# Fitting a minibinder to a basic site on the PanD regulatory factor

The binding site on the PanD regulatory factor from Xenorhabdus posed a problem of mixed chemistry. A phenylalanine, a leucine and a valine lay among lysines and arginines, so a binder had to cover nonpolar surface while accommodating positive charges that are costly to take out of water.

Target sequence: MKLTIKPIRVLSQQDKIDLKKIWPEQDTQEWEVLLAGDQKLFVAQFNGRLLAAVKVTLNSSTGILEDFCVREVTRRRGVGSYLLEQVKAAFPEINRWEWSLNHFPDIHDPALSGFMAACDFRYDAQKNDYYCE

The starting design, a helical minibinder of 81 residues: SVEYQKQFIREEVEEAFEKDLGGENAPDKYKDYFENLLTSFIEEFYEENEDNDFDMINDLIIFLLLDVDDLKDEYEADKAA

Predicted structure:
């Protein structure tokens, strides 16, 4: 029983069930487009189950994180921070990570700022975005 | 101590069970599942693992919470019927 961070290129039936728990507003068609494109899907897997996921875009020396989410039932168990840590480790050439807020409706939510600070992300008011270097 | 660790695990899982499956007011099949889970699985885990660190305890809790979350969907479907 070990938490493993890895990229996924093919979704099993169980993976689709678990991803629906992580991203309830998304569907299989969106994930198929993701996997056929240039974005990378990184997941935290535990005992064959997906606990968290993030979409990664690499642009020169900048990495862009989108839709980072930890499955509700396993939040505050270190899953999110380990996912982020291992994604950064997988791309050591990246010297700046940006956290996309495209699907986050309230950038002033204290829960958001607390989470970002715990992950060492800082707010950039000019870009209205979070980043770490 | 081992007994403190078992109680901590039980309390974490009981909190999720109370929140998501109706707790003491749940139908007997969910109560029986919860008691069997705690009575058998936690005890067997500690019989097989003499030294448990924080990561192993956290892994066990995550494993058990996933079971509760799977049952939540079934419980919500039963309520809607």
């Amino acid at each position: 029983m070990k938490l493993t961070i890895k990229p996924i290129r093919v979704l099993s039936q169980q993976d689709k069930i678990d991803l629906k728990k992580i991203w309830p507003e998304q569907d299989t068609q969106e994930w198929e487009v993701l996997l056929a494109g240039d974005q990378k899907l990184f997941v935290a897997q535990f005992n064959g189950r997906l606990l968290a996921a993030v979409k990664v875009t690499l642009n020169s020396s900048t990495g862009i994180l989108e839709d980072f989410c930890v499955r509700e039932v396993t939040r505050r168990r270190g899953v999110g921070s380990y996912l982020l840590e291992q994604v950064k480790a997988a791309f050591p050439e990246i010297n700046r990570w940006e956290w996309s807020l495209n699907h986050f409706p309230d950038i002033h939510d204290p829960a958001l700022s607390g989470f970002m600070a715990a992950c060492d992300f800082r707010y950039d008011a000019q870009k209205n975005d979070y980043y770490c270097e | 101590s081992v007994e403190y660790q078992k109680q901590f695990i039980r309390e974490e899982v009981e909190e999720a069970f109370e929140k998501d499956l109706g707790g003491e007011n749940a139908p007997d099949k969910y109560k029986d599942y919860f008691e069997n889970l705690l009575t058998s699985f936690i005890e067997e885990f500690y019989e097989e693992n003499e030294d448990n660190d924080f990561d192993m305890i956290n892994d066990l809790i995550i494993f058990l919470l996933l079971d509760v979350d799977d049952l939540k969907d079934e419980y919500e479907a039963d309520k809607a019927a």

Nothing was measured in a lab: every structure and every effect described here was computed by a predictive model. Each variant was made from, and compared with, the best design so far, called the template.

At the start, binder helix 3 supplied most of the interface. Its residues D59, I62 and F63 gathered around target F46, while N58 hydrogen-bonded to the backbone of target R77. Binder L65 lay against target V73, and binder L66 against target R49, L51 and R71. Further along, binder D69, D70 and D73 formed salt bridges with a target cluster of K21, R49 and R71. From helix 1, binder E12 paired with target R77, and binder K19 with target E72.

## Around target R77

Changing F to Y at position 8, in binder helix 1, left the modelled interaction about as strong as before. The phenylalanine had made no consistent contact with the target, and the tyrosine, longer by a hydroxyl group, only grazed target R77. The mutation was not kept.

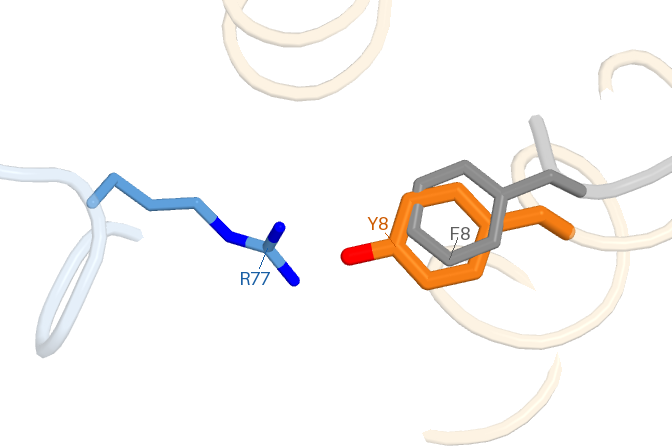
F to Y at position 8, with the old side chain in gray, the new one in orange and target R77 in blue. Here and below, any dashes link polar atoms that lie close in one sampled model; only those that persist from model to model count as bonds in the text.

With I to A at position 61, in helix 3, the design was less likely to bind, by the model. The isoleucine had touched target R77 only lightly, yet the alanine variant could not be placed on the target with confidence. So small a contact hardly explained the result, although the larger side chain may also have supported the binder's own fold.

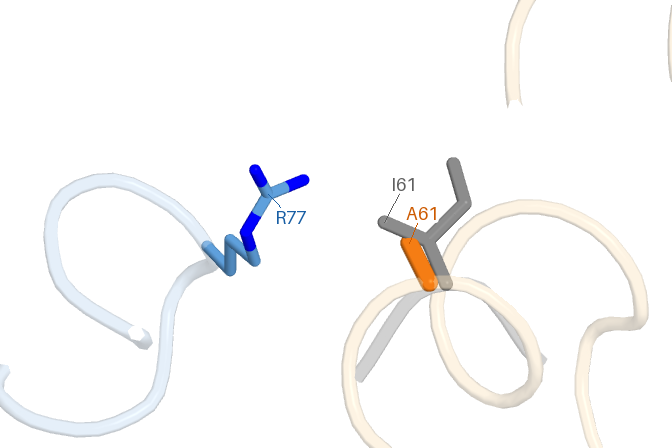
I to A at position 61, shown with target R77.

The mutation E to W at position 12, in helix 1, was expected to reduce affinity. The glutamate had formed a salt bridge with target R77, and with tryptophan no reliable bound arrangement emerged. An indole ring can stack against arginine, but here it apparently could not substitute for the charge pair.

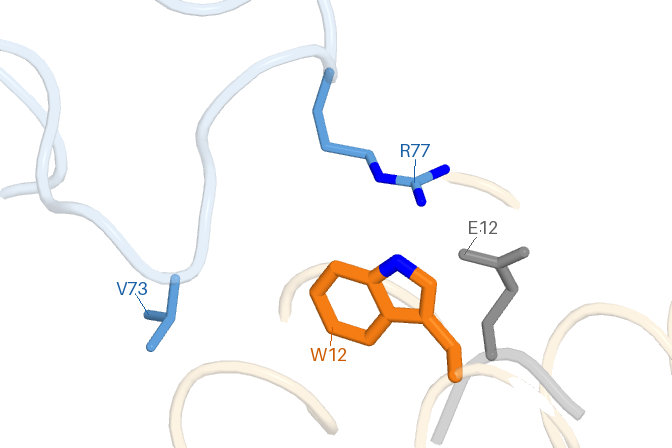
E to W at position 12, shown with target V73 and R77.

## The F46 and V73 patches and their periphery

One variant combined D to N at position 59 with L to D at position 65, both in helix 3, and the modelled interaction got weaker. Binder D59 had rested against target F46, and binder L65 against target V73, but the variant's placement was too uncertain to read new contacts. Putting a carboxylate beside a valine was plausibly costly, though its effect could not be separated from the loss of charge at position 59.

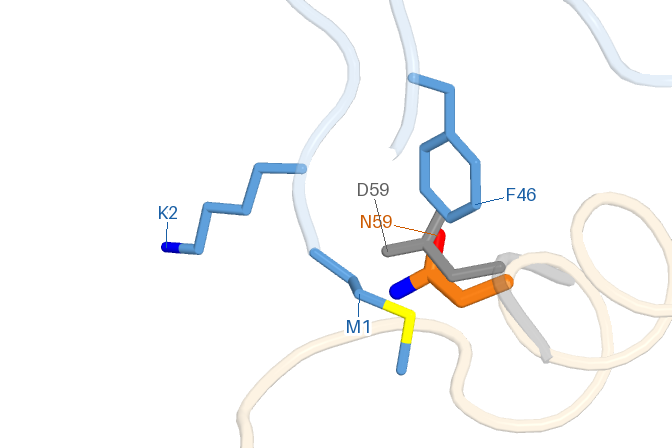
D to N at position 59, shown with target M1, K2 and F46.

On its own, L to F at position 65 made binding less likely, by the model. Where leucine had fitted against target V73, phenylalanine left the binder without a dependable docking position. Both side chains are nonpolar, which suggested that size and shape mattered here as well.

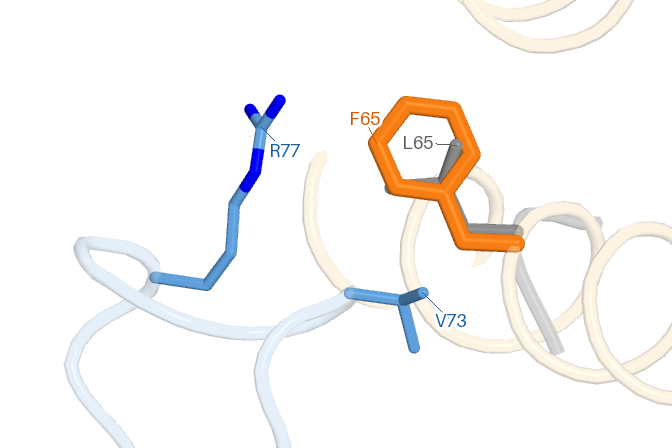
L to F at position 65, shown with target V73 and R77.

Pairing S to V at position 1 with D to E at position 67 left expected affinity essentially unchanged. Position 1 lay in the loop at the binder's N terminus and position 67 in helix 3, and neither engaged the target steadily before or after. The starting design remained the template.

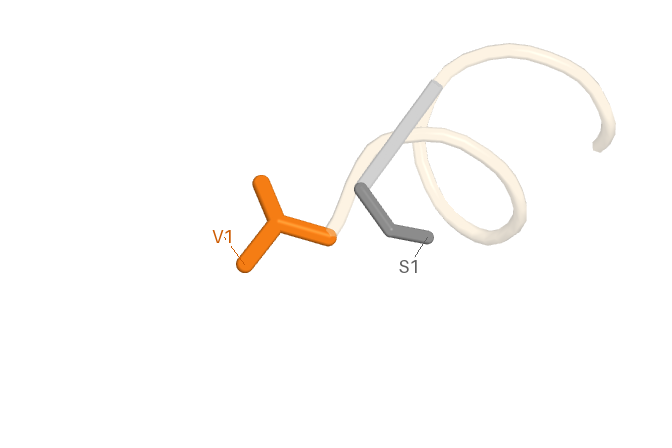
S to V at position 1, with no target residue near enough to be drawn.

## Target F46, the target's N terminus and R77

When F to E at position 63 was made in helix 3, the modelled interaction got stronger. The phenylalanine had lain against target M1, F46 and N47, whereas the glutamate kept only the contact with F46. Binder I62 also lost its packing against target L51, but binder D59 gained a hydrogen bond to the backbone of target K2.

Removing the ring may have let the helix settle into a position that allowed this bond, and an added negative charge would suit a basic site. Touching more of the target had evidently been no advantage in itself. This variant became the template.

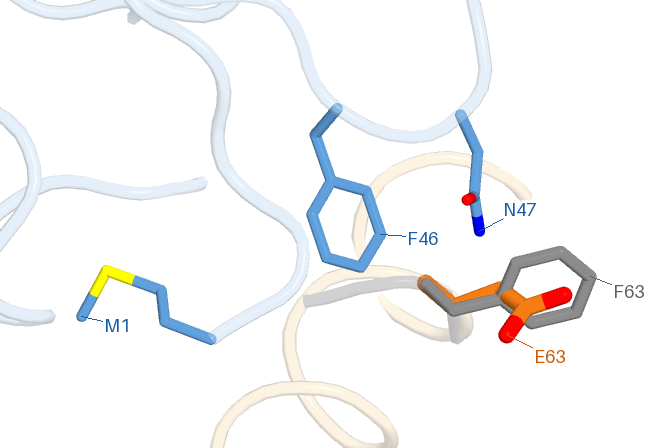
F to E at position 63, shown with target M1, F46 and N47.

The mutation E to P at position 63 was expected to reduce affinity. Proline still met target F46, binder I62 regained target L51, and binder D69 added packing and a backbone hydrogen bond with target K21. However, binder N58 lost its hydrogen bond to the backbone of target R77, and binder D59 lost both its bond and its packing with target K2. Proline lacks the amide hydrogen that a helix relies on, so it probably distorted the stretch carrying those residues.

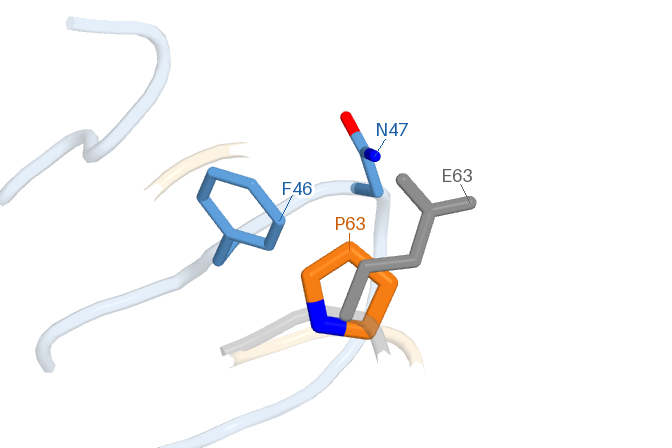
E to P at position 63, shown with target F46 and N47.

Tried on the template containing E63, F to Y at position 8 left the design about as likely to bind, by the model. Tyrosine again brushed target R77 where phenylalanine had made no lasting contact, and the template stayed as it was.

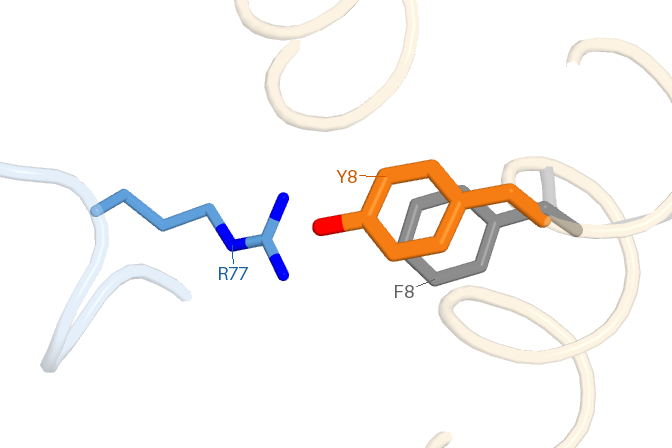
F to Y at position 8, shown beside target R77.

## Around target V73

Together, E to N at position 63 and L to G at position 65 weakened the modelled interaction. Asparagine kept the contact with target F46, but glycine scarcely reached target V73, which leucine had covered. Binder I62 recovered target L51, while binder D59 lost its hydrogen bond and packing with target K2. Glycine offers no side chain and tends to destabilize helices, but the missing charge at position 63 could also have contributed.

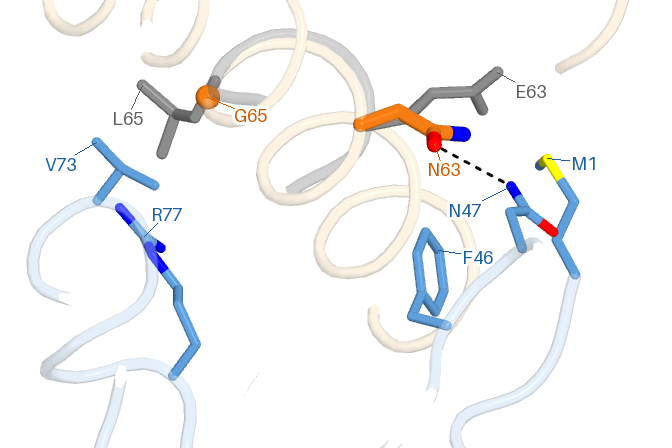
E to N at position 63 and L to G at position 65, shown with target M1, F46, N47, V73 and R77.

A variant with L to K at position 65 was less likely to bind, by the model. Lysine lay against target V73 as leucine had, but it brought a positive charge close to target R77. Binder N58 lost its hydrogen bond to that arginine's backbone, and packing disappeared between binder D59 and target K2 and between binder L66 and target R71. Repulsion at one position may thus have unsettled much of the helix.

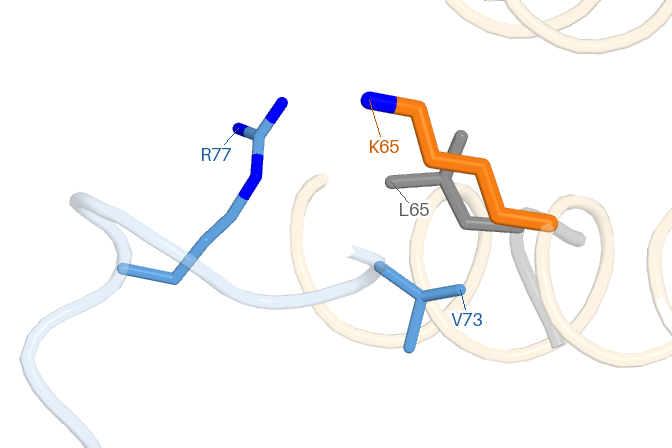
L to K at position 65, shown with target V73 and R77.

In helix 1, D to L at position 20 was expected to enhance affinity. The aspartate had had no regular partner on the target, while the leucine just reached target V73, and binder D69 gained packing against target K21. Leucine may have extended the nonpolar surroundings of the valine or steadied helix 1, since it favors helices more than aspartate does. These modest contact changes only partly explained the gain. The mutation joined E63 in the template.

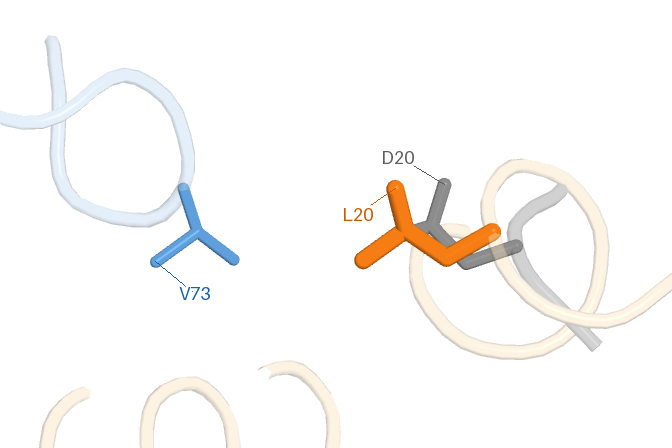
D to L at position 20, shown with target V73.

## The center of the site and its basic edge

With I to D at position 62, in helix 3, the modelled interaction got far weaker. Isoleucine had packed against both target F46 and R77. Aspartate still touched F46 and even formed a salt bridge with R77, but binder N58 and D59 lost their hydrogen bonds to the target backbone, and binder E63 came away from target F46. The likely reason was that a carboxylate in this sheltered spot gave up more in hydration and nonpolar packing than a salt bridge could repay.

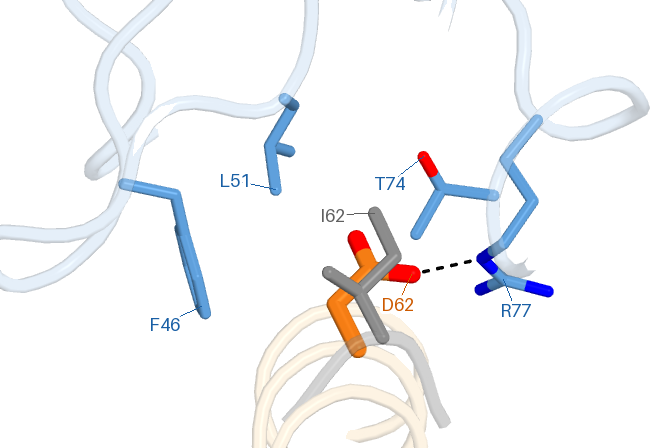
I to D at position 62, shown with target F46, L51, T74 and R77.

Further along helix 3, D to E at position 69 made no appreciable difference to expected affinity. The longer acid kept its packing against target K21 and V73 and its salt bridge with target R71, but lost the salt bridge with K21. Binder D73 also paired with that lysine, which perhaps softened the loss. The template retained aspartate.

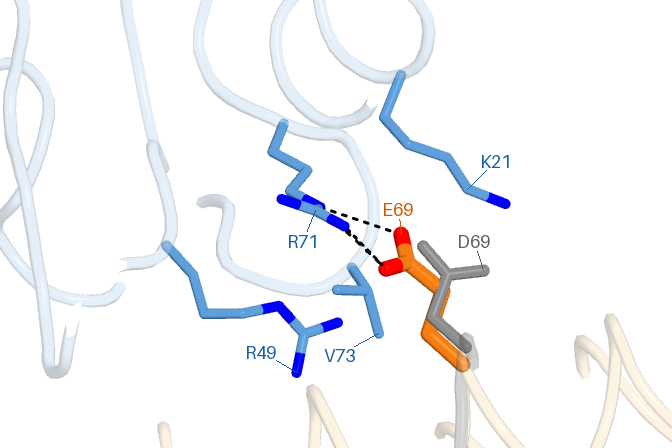
D to E at position 69, shown with target K21, R49, R71 and V73.

## The flanks near target M1 and R77

Combining D to F at position 59 with E to Y at position 63 made binding less likely, by the model. Both rings lay against target M1 and F46, and binder F59 also reached target L3. In exchange, position 59 gave up its hydrogen bond and packing with target K2, binder K19 lost its salt bridge with target E72, and binder D69 no longer packed against target K21. Aromatic contact seemed a poor trade for the acids, although neither mutation could be blamed individually.

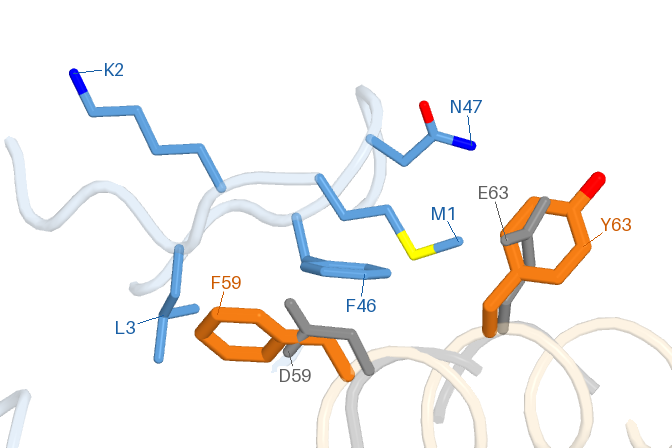
D to F at position 59 and E to Y at position 63, shown with target M1, K2, L3, F46 and N47.

Combining F to Y at position 8 with F to K at position 41, in helix 2, strengthened the modelled interaction. Tyrosine once more made a glancing contact with target R77, and position 41 had no stable target contact as either residue. Binder E12 gained packing against target R77, binder L65 exchanged packing against R77 for target T74, and binder D69 lost its packing against target K21.

Tyrosine alone had been neutral on earlier templates, which hinted at an indirect role for the lysine or the combination. The lysine was never tested alone, however, and the contacts did not settle the cause. Both mutations were carried forward.

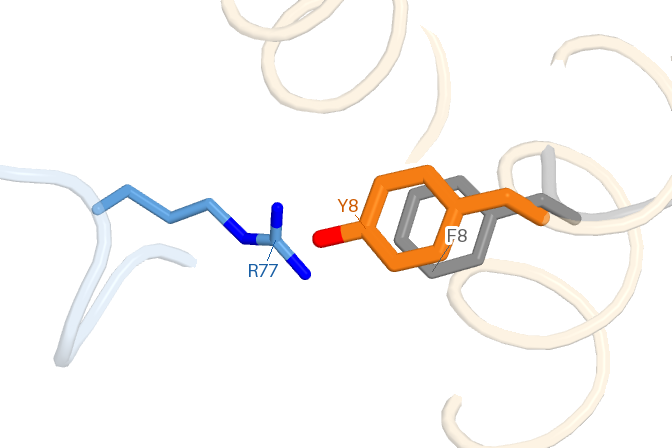
F to Y at position 8, drawn with target R77.

## The interface as a whole

The best design carried F to Y at position 8, D to L at position 20, F to K at position 41 and F to E at position 63. It was far more likely to bind than the starting design, by the model, and its interface was predicted with confidence.

Final sequence: SVEYQKQYIREEVEEAFEKLLGGENAPDKYKDYFENLLTSKIEEFYEENEDNDFDMINDLIIELLLDVDDLKDEYEADKAA

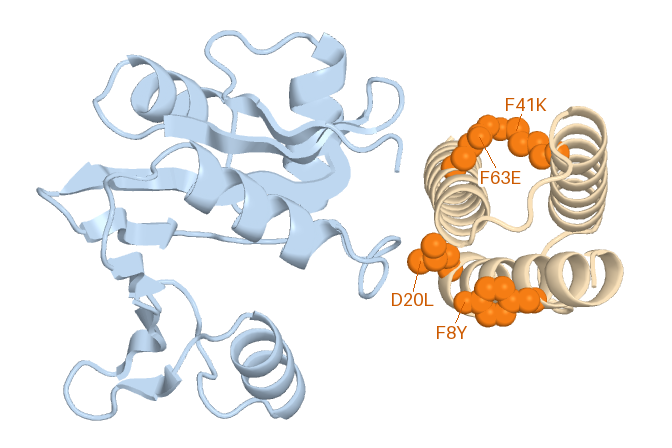
The whole final complex, with the target in pale blue, the binder in pale orange and the side chains that differ from the start as orange spheres.

The predictions favored an aliphatic core on binder helix 3: I61 against target R77, I62 against target F46 and R77, and L65 against target V73 and T74. Binder L66 continued this surface across target R49, L51 and R71, though it was never varied.

Around that core they favored polar residues. Binder N58 and D59 hydrogen-bonded to the target backbone at R77 and K2, and glutamate was preferred to phenylalanine at position 63. Binder E12 paired with target R77, binder K19 with target E72, and acids at positions 69, 70 and 73 with the target's K21, R49 and R71 cluster. Either acid served at position 69. Leucine at position 20 helped, as did Y8 and K41 taken together.

The predictions disfavored alanine at position 61, tryptophan at position 12, proline at position 63, phenylalanine or lysine at position 65, and paired aromatic rings at positions 59 and 63. Above all they disfavored aspartate at position 62: even on this basic target, the preferred pattern kept negative charge around the rim and well-fitted nonpolar side chains at the center.